# Nanobody changes at a helical site on pyrroloquinoline-quinone synthase

A tryptophan that meets both CDR1 and CDR2 of the starting nanobody marks this largely helical site on bacterial pyrroloquinoline-quinone synthase. Every structure and binding effect described here is computed, and none is measured.

Target sequence: MLITDTLSPQAFEEALRAKGAFYHIHHPYHIAMHNGDATREQIQGWVANRFYYQTTIPLKDAAIMANCPDAQTRRKWVQRILDHDGSHGEDGGIEAWLRLGEAVGLSRDDLLSERHVLPGVRFAVDAYLISLVAPAGRRRPAAP

Starting nanobody: EVQLVESGGGLVQAGGSLRLSCVASGISSSIYPLAWYRQPPGNERDWVATILSSIPLYADSVKGRFTVSRDNAKNTLYLQMNSLEPEDTATYYCWDLDDGIWGQGTLVTVSS

Here is the predicted structure of the unmutated complex.
């Protein structure tokens, strides 16, 4: 049974955001950034590691849509993909992150190569994406 | 659930000042990173200013003229723009770095 079989569209979106917030909160520089204690190098690290998450958002949104039976809700997720990837000559959030990286002293290649992505962050982001690709919070589907 | 509403844009003469506001709803964290971007007519959207942690960051073109600040109690990001130049004419956007959400924008026109 998919997590959404008994949930309203609004409750389904809330459950997905709760999963995202859980993985979001565990990024390694989060506490230093929250407390105002981050060094310049930690800010750079935070940006480079968050960029990795940002690159997975369109993939995550596609996985969510594949498991969402409600067309109105799917249209919201399509818009989220466009907000990140851009459309029709307008840049999206991915490009905005690259510009932020440059502003904090990273090159575009520092971000695009993923060379500064910490193994723990990569594991957490990949695990989050995998949890959304599999049906219903990882319950095996009982029916299509 | 997250919405960003910019305000404070308008027409101003060169040398003047404006103060922009971005109110974020559905956000309760003091570390929620909000940034100012701008899109000049016919050009790409460019980063202007943000606060990461407690450190304000500025594009070189606005350093010394613009000041970014944040009121965490109100979930509001501010941009104080002084000594405005015609080249500052743009639609100014607030951007939620974590969720990739843009506000609707507020137009700033600086006349000579």
């Amino acid at each position: 049974m998919l997590i959404t079989d008994t949930l309203s569209p609004q409750a389904f979106e809330e459950a997905l955001r709760a999963k995202g917030a859980f993985y979001h909160i565990h990024h390694p520089y989060h506490i230093a950034m929250h407390n105002g204690d981050a060094t310049r190098e930690q800010i750079q690290g935070w940006v480079a590691n968050r960029f990795y998450y940002q690159t997975t958002i369109p993939l995550k949104d596609a996985a969510i849509m594949a498991n969402c039976p409600d067309a109105q809700t799917r249209r919201k997720w399509v818009q989220r993909i466009l907000d990140h990837d851009g459309s029709h000559g307008e840049d999206g959030g991915i490009e905005a992150w690259l510009r932020l990286g440059e502003a904090v002293g990273l090159s575009r290649d520092d971000l695009l190569s993923e060379r500064h992505v910490l193994p723990g962050v990569r594991f957490a982001v990949d695990a989050y994406l995998i949890s959304l690709v599999a049906p219903a919070g990882r319950r095996r589907p009982a029916a299509p | 659930e997250v919405q960003l509403v910019e305000s404070g844009g308008g027409l101003v003469q060169a040398g003047g000042s404006l103060r922009l506001s971005c109110v974020a709803s559905g956000i309760s964290s003091s570390i929620y990173p909000l940034a100012w971007y701008r899109q000049p007519p016919g050009n790409e959207r460019d980063w202007v200013a943000t606060i990461l942690s407690s450190i304000p960051l500025y594009a070189d073109s606005v350093k010394g003229r613009f000041t970014v600040s944040r009121d965490n109690a109100k979930n509001t990001l501010y941009l104080q723009m002084n000594s405005l130049e015609p080249e500052d004419t743009a639609t100014y956007y607030c951007w939620d770095l974590d969720d990739g959400i843009w506000g609707q924008g507020t137009l700033v026109t600086v006349s000579s």

Numbering runs sequentially along each chain, not by an antibody scheme. At the start, binder Pro33 and Leu52 lie against that tryptophan, target Trp46. Binder Ile31 rests on target His30 and His34, while in CDR3, Leu97 meets target Trp97 and Asp98 pairs with target Arg50. Each step is compared with the parent sequence, the best design up to that point.

## Step 1: Leu57Val

Leu57Val is predicted to be beneficial and enters the parent sequence. The CDR2 leucine has no lasting contact with the target, whereas valine sits against target Arg99 and Leu100. The shorter, branched side chain may fit this helix better, although binder Ile55 loses touch with target Ile43.

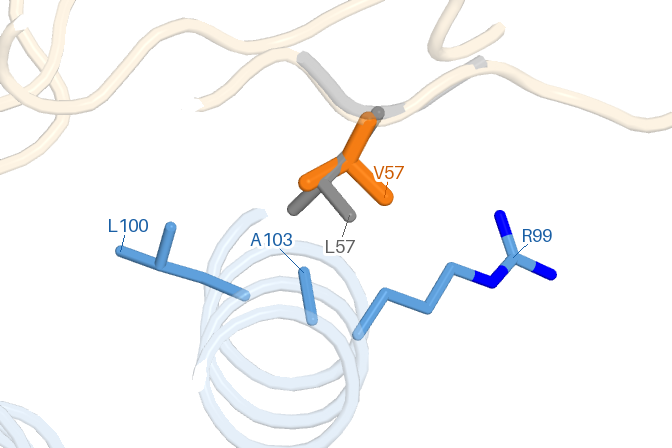
Leu57Val beside target Arg99, Leu100 and Ala103, with the old side chain gray, the new one orange and target residues blue. Here and below, any dashes link polar atoms that lie close in one sampled model; only those that persist from model to model count as bonds in the text.

## Step 2: Ile31Glu

Ile31Glu is expected to hurt and is dropped. In the parent sequence, this CDR1 isoleucine covers target His30, Met33, His34 and Trp46. Glutamate offers only a hydrogen bond to target His34, and the binder shifts, drawing its Tyr32 off target His30 and Trp46. A new salt bridge from binder Glu44 to target Arg99 apparently cannot repay the lost nonpolar contact.

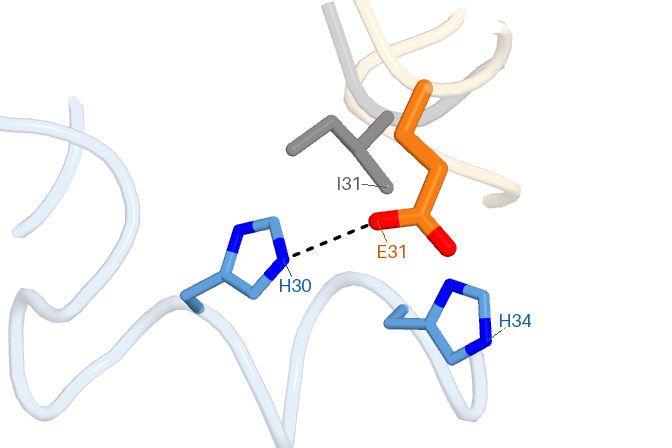
Ile31Glu with target His30 and His34.

## Step 3: Ile31Met

Ile31Met ranks worse, so isoleucine stays. Methionine reaches target His24 and keeps His30, but gives up Met33, His34 and Trp46. The binder moves, and its Tyr32 again loses its packing. Hydrophobicity alone seems insufficient here, and a flexible, unbranched chain may fill the space less well.

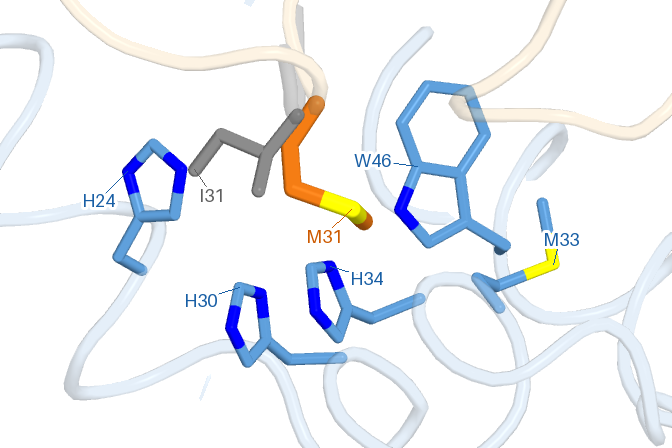
Ile31Met among target His24, His30, Met33, His34 and Trp46.

## Step 4: Leu52Thr

Leu52Thr is predicted to diminish binding sharply and is discarded. The CDR2 leucine lies against target Trp46 and Leu100. With threonine, the binder cannot be placed reliably, so there are no new contacts to read. A smaller, more polar side chain plausibly leaves this greasy patch poorly covered.

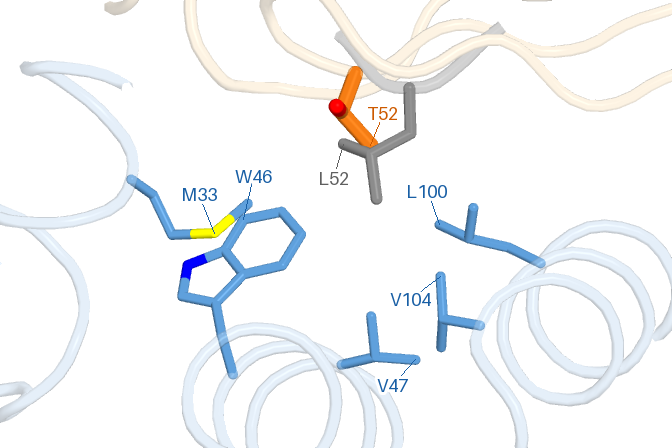
Leu52Thr near target Met33, Trp46, Val47, Leu100 and Val104.

## Step 5: Leu97Phe

Leu97Phe is predicted to be harmful and is not kept. The CDR3 phenylalanine preserves leucine's contacts with target Ala96 and Trp97, including the backbone hydrogen bond to the latter, and adds target Leu100. These local contacts do not explain the result. The cost may lie elsewhere, since binder Glu44 loses its hydrogen bond to target Ser87 and binder Trp95 leaves target Asp83.

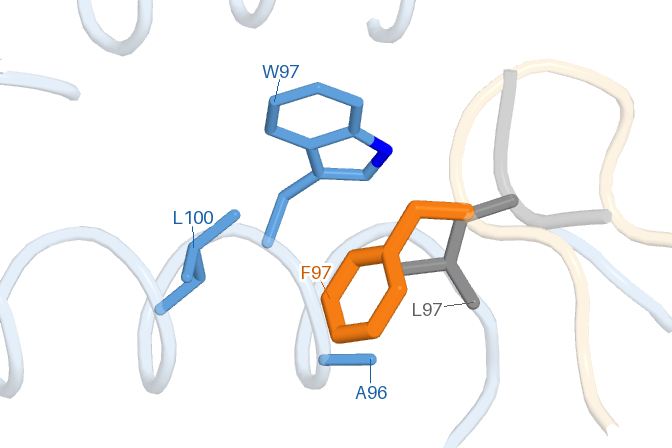
Leu97Phe with target Ala96, Trp97 and Leu100.

## Step 6: Ser29Leu/Ile31Asn/Asp99Glu

Together, Ser29Leu/Ile31Asn/Asp99Glu rank worse, and the parent sequence stands. Binder Leu29 cannot make serine's hydrogen bond to target His34. Binder Asn31 bonds to that histidine and lies against it, but abandons target His30, Met33 and Trp46. In CDR3, Glu99 loses aspartate's faint contact with target Arg80. Reduced CDR1 packing is a likely cause, though no change is isolated.

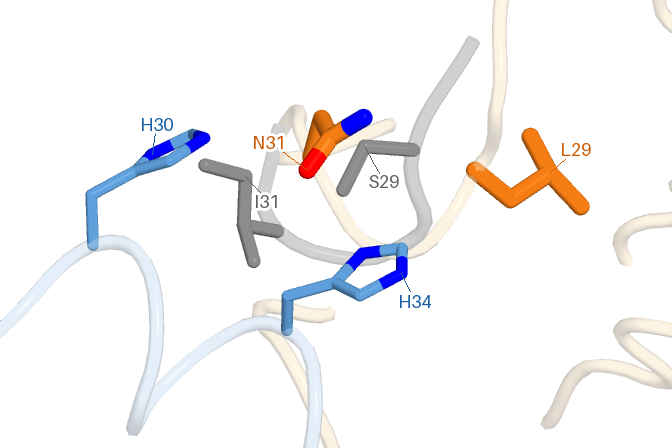
Ile31Asn and Ser29Leu beside target His30 and His34.

## Step 7: Ile31Asp/Thr50Gln/Asp99Trp

Ile31Asp/Thr50Gln/Asp99Trp is predicted to be deleterious and is set aside. The binder docks differently. Its Trp99 meets target Arg17, Trp77 and Arg80 and bonds through its backbone to target His84, while its Gln50 trades a graze of target Ala96 for contact with Leu100. Binder Asp31, however, holds none of isoleucine's contacts. The gains in this new orientation seem not to replace what is lost.

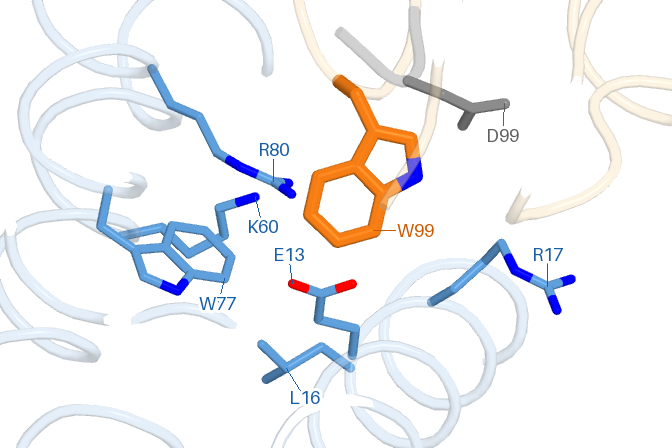
Asp99Trp with target residues including Arg17, Trp77 and Arg80.

## Step 8: Pro33Glu

Pro33Glu is expected to hurt, so proline remains. This CDR1 ring nestles among target Trp46, Trp97 and Leu100. Glutamate keeps only the first of these, and the binder adopts another orientation. A charge probably suits this nonpolar cluster poorly, and the loop may also miss proline's rigidity.

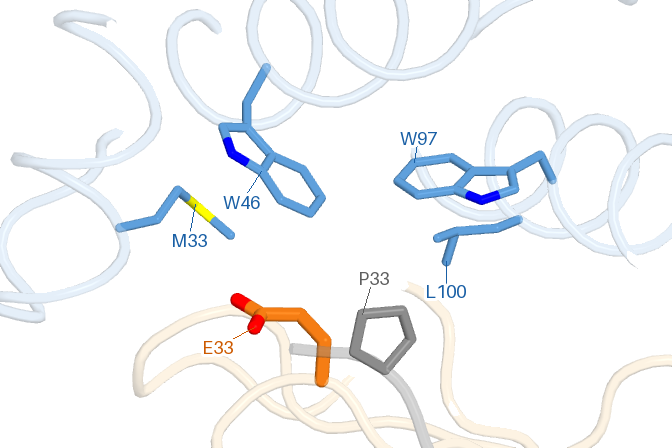
Pro33Glu among target Met33, Trp46, Trp97 and Leu100.

## Step 9: Ser29Asn

Ser29Asn is predicted to be neutral and is not carried forward. Serine's hydrogen bond to target His34 fades to a glancing contact. Elsewhere, gains such as binder Ile55 against target Ile43 accompany losses such as binder Val57 against target Arg99. Either the hydrogen bond matters little or these adjustments offset it.

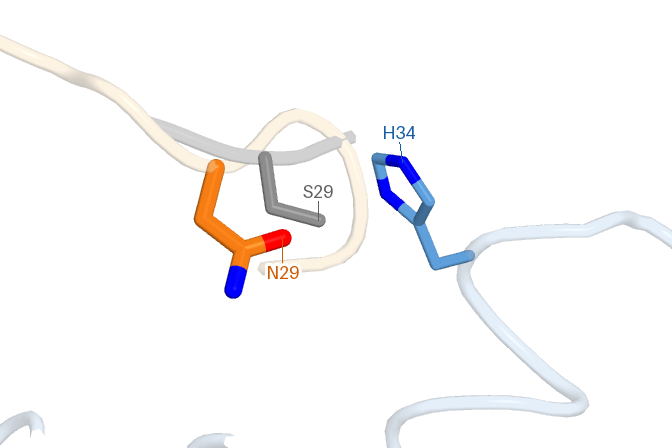
Ser29Asn next to target His34.

## Step 10: Ser29Arg/Tyr32Val/Pro33Asp

With Ser29Arg/Tyr32Val/Pro33Asp, the design ranks worse and is dropped. Binder Arg29 and Val32 make no stable contacts, forfeiting serine's bond to target His34 and tyrosine's hold on target His30 and Trp46. In an altered binding mode, binder Asp33 forms a salt bridge with target Arg50. That ion pair appears a poor exchange for the packing of proline and tyrosine.

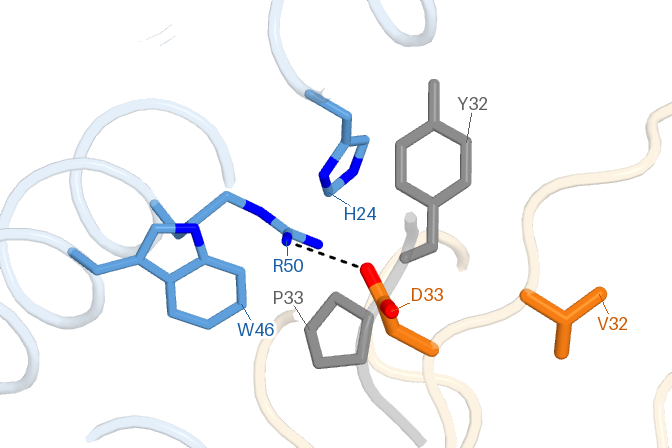
Pro33Asp and Tyr32Val with target His24, Trp46 and Arg50.

## Step 11: Ser29Asn/Pro33Asn/Leu97Phe

Ser29Asn/Pro33Asn/Leu97Phe is predicted to diminish binding, leaving the parent sequence as it is. Neither asparagine engages the target consistently. The binder reorients, and its Phe97 lies against target Trp46, Arg50 and Trp97, with its backbone now bonded to target Gln54. Losing proline probably contributes, but Leu97Phe also ranks worse alone, so their shares are unclear.

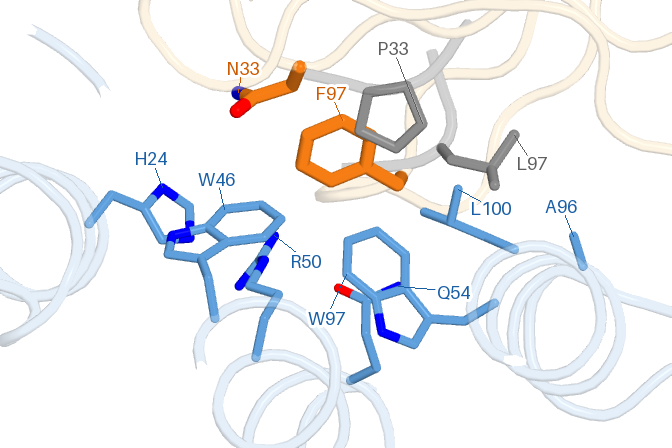
Leu97Phe and Pro33Asn near target Trp46, Arg50, Gln54 and Trp97.

## Step 12: Leu97Val/Asp98Leu/Asp99Ser

The CDR3 changes Leu97Val/Asp98Leu/Asp99Ser are predicted to be harmful and are not adopted. Replacing binder Asp98 removes its salt bridge to target Arg50 and its hydrogen bonds to target Gln54. The loop settles elsewhere, with Val97 against target Arg99, Leu100 and Ala103, Leu98 against target Ala96, and Ser99 brushing target Arg99. This suggests that the aspartate helps position CDR3, although it is not changed alone.

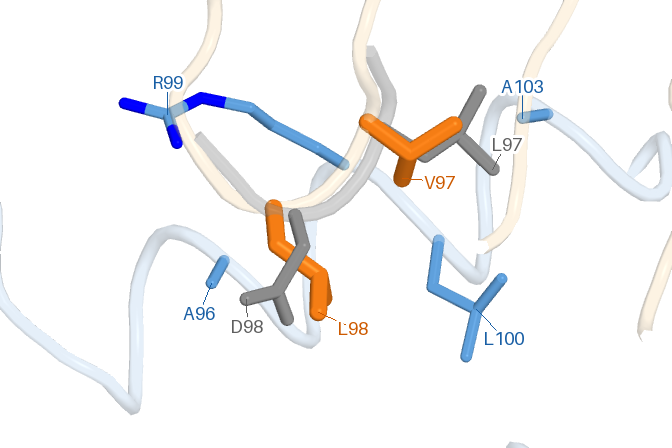
Leu97Val and Asp98Leu beside target Ala96, Arg99, Leu100 and Ala103.

## Step 13: Leu52Ile/Ile55Leu/Leu97Tyr

Leu52Ile/Ile55Leu/Leu97Tyr is predicted to boost binding, and all three changes join the parent sequence. Binder Ile52 keeps target Trp46 and exchanges Leu100 for Met33 and Ile43. Binder position 55 moves from target Val104 to Ile43. As the binder shifts, its Ser53 lies against target Met33 and hydrogen bonds to that residue's backbone.

Binder Tyr97 retains leucine's contacts and adds target Leu100, as phenylalanine does in step 5. Because that variant ranks worse, a snugger CDR2 is a plausible source of the gain, but a role for tyrosine cannot be excluded.

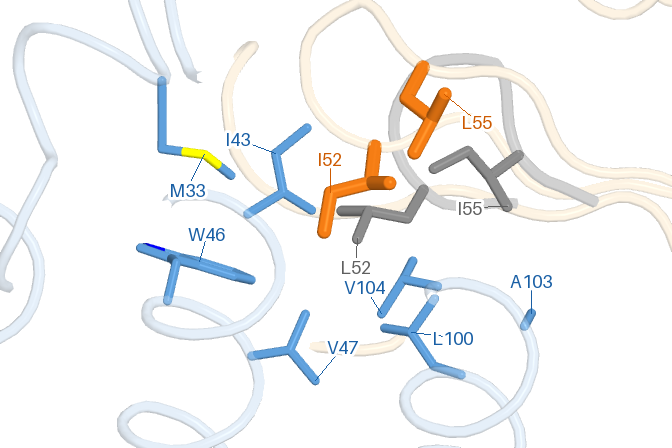
Leu52Ile and Ile55Leu among target Met33, Ile43, Trp46, Leu100 and Val104.

## Step 14: Tyr97Arg/Asp98Gly/Asp99Ala

Tyr97Arg/Asp98Gly/Asp99Ala is expected to hurt severely and is discarded. In the parent sequence, binder Tyr97 covers target Ala96, Trp97 and Leu100, Asp98 holds target Arg50 and Gln54, and the backbone of Asp99 bonds to target Arg80. No trustworthy complex emerges for the variant. Removing the ring and both acids while adding positive charge near target arginines could account for this.

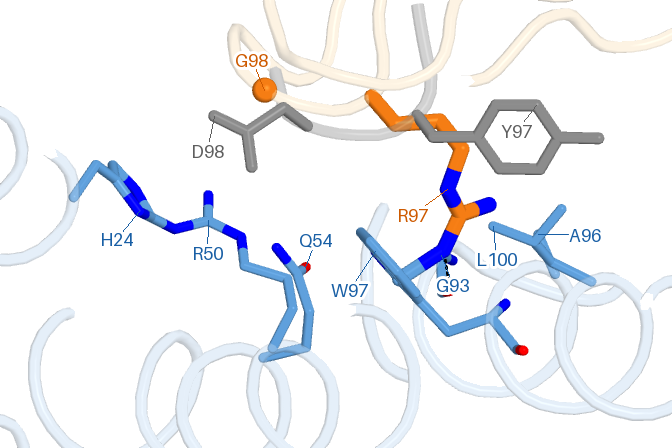
Tyr97Arg and Asp98Gly with target Arg50, Gln54, Ala96, Trp97 and Leu100.

## Step 15: Leu55Arg

Leu55Arg is predicted to be harmless but no better, so leucine stays. Arginine maintains the contact with target Ile43 and adds a hydrogen bond to the backbone of target Ala38, while framework Trp47 of the binder reaches target Ala103. Arginine's aliphatic stem probably stands in for leucine, and the new bond may only repay the water it displaces.

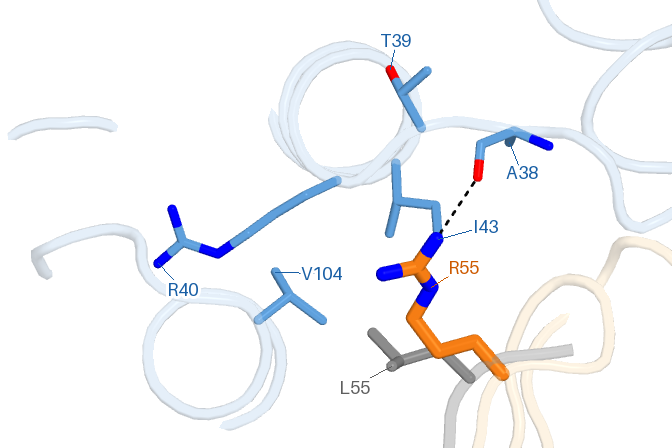
Leu55Arg near target Ala38, Thr39, Arg40 and Ile43.

## Step 16: Gly100Ala

Gly100Ala is expected to help and becomes part of the parent sequence. The CDR3 glycine only skims target Arg80, whereas alanine rests against target Asp83 and His84. The methyl group may fill a small gap and steady the loop. Binder Trp47 also gains target Ala103, but that contact appears in the neutral step 15 too, making it a less likely explanation.

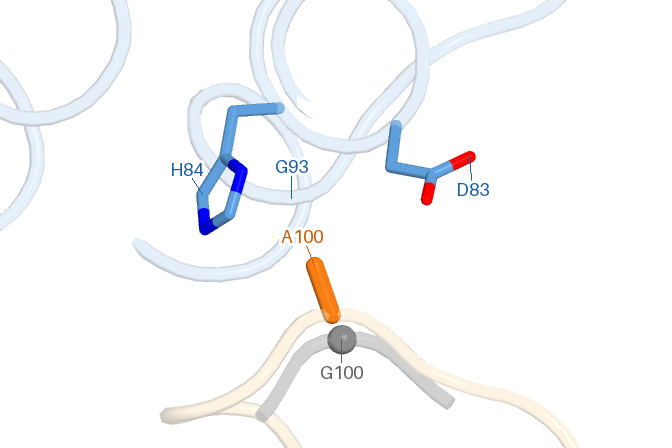
Gly100Ala with target Asp83, His84 and Gly93.

## Step 17: Ile31Tyr/Tyr32Asn/Leu55Val

Ile31Tyr/Tyr32Asn/Leu55Val ranks about level with the parent sequence, which is retained. Binder Tyr31 covers the same target residues as isoleucine and adds a hydrogen bond to target His30, and binder Val55 still meets target Ile43. Against this, binder Asn32 lets go of target Trp46, and binder Asp98 loses its bonds to target Gln54. The gains and losses may cancel.

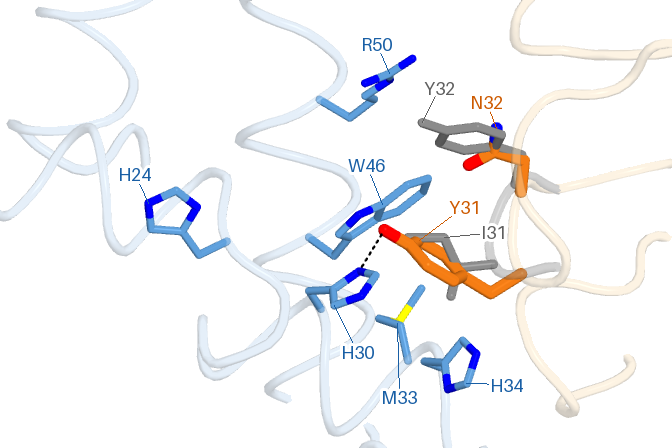
Ile31Tyr and Tyr32Asn among target His30, Met33, His34 and Trp46.

## The resulting design: Leu52Ile/Ile55Leu/Leu57Val/Leu97Tyr/Gly100Ala

The best design overall carries the changes from steps 1, 13 and 16. It ranks far better than the start, and its interface is predicted with confidence.

Final nanobody: EVQLVESGGGLVQAGGSLRLSCVASGISSSIYPLAWYRQPPGNERDWVATIISSLPVYADSVKGRFTVSRDNAKNTLYLQMNSLEPEDTATYYCWDYDDAIWGQGTLVTVSS

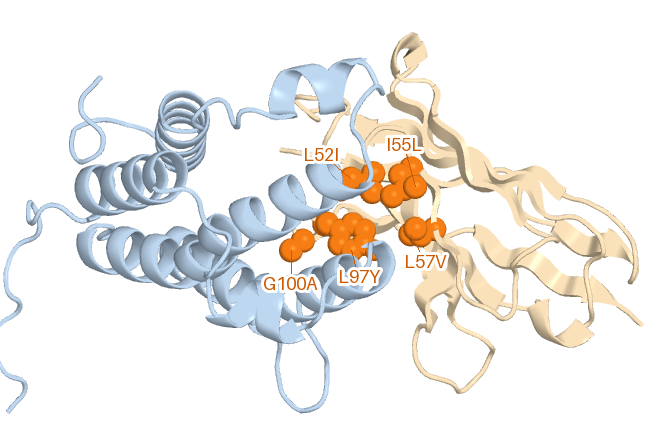
The whole final complex, with the target pale blue, the binder pale orange and side chains that differ from the start as orange spheres.

## What this target wants from a binder

The predictions favor close nonpolar coverage around target Trp46. In CDR1, binder position 31 should span target His30, Met33, His34 and Trp46. Isoleucine does so, as does tyrosine within a neutral combination. Proline is preferred at binder position 33, between the target's two tryptophans.

In CDR2, they favor a branched hydrophobic residue at 52 against target Met33, Ile43 and Trp46, and a compact valine at 57, which ends up beside target Ala103. Binder position 55 is more permissive, since leucine, valine and arginine all reach target Ile43.

In CDR3, the favored arrangement has Tyr97 over target Ala96, Trp97 and Leu100, though its support comes only alongside the CDR2 changes. Binder Asp98 supplies a negative charge for target Arg50, and binder Ala100 a small contact with target Asp83 and His84.

The predictions argue against acidic, small polar or methionine side chains at binder position 31, acidic or polar replacements for Pro33, and Leu97Phe alone. The largest predicted losses come from threonine at 52 and from stripping CDR3 of its tyrosine and acids while adding arginine. Every variant that docks in a different orientation ranks worse, so new contacts are best added while the existing ones stay in place.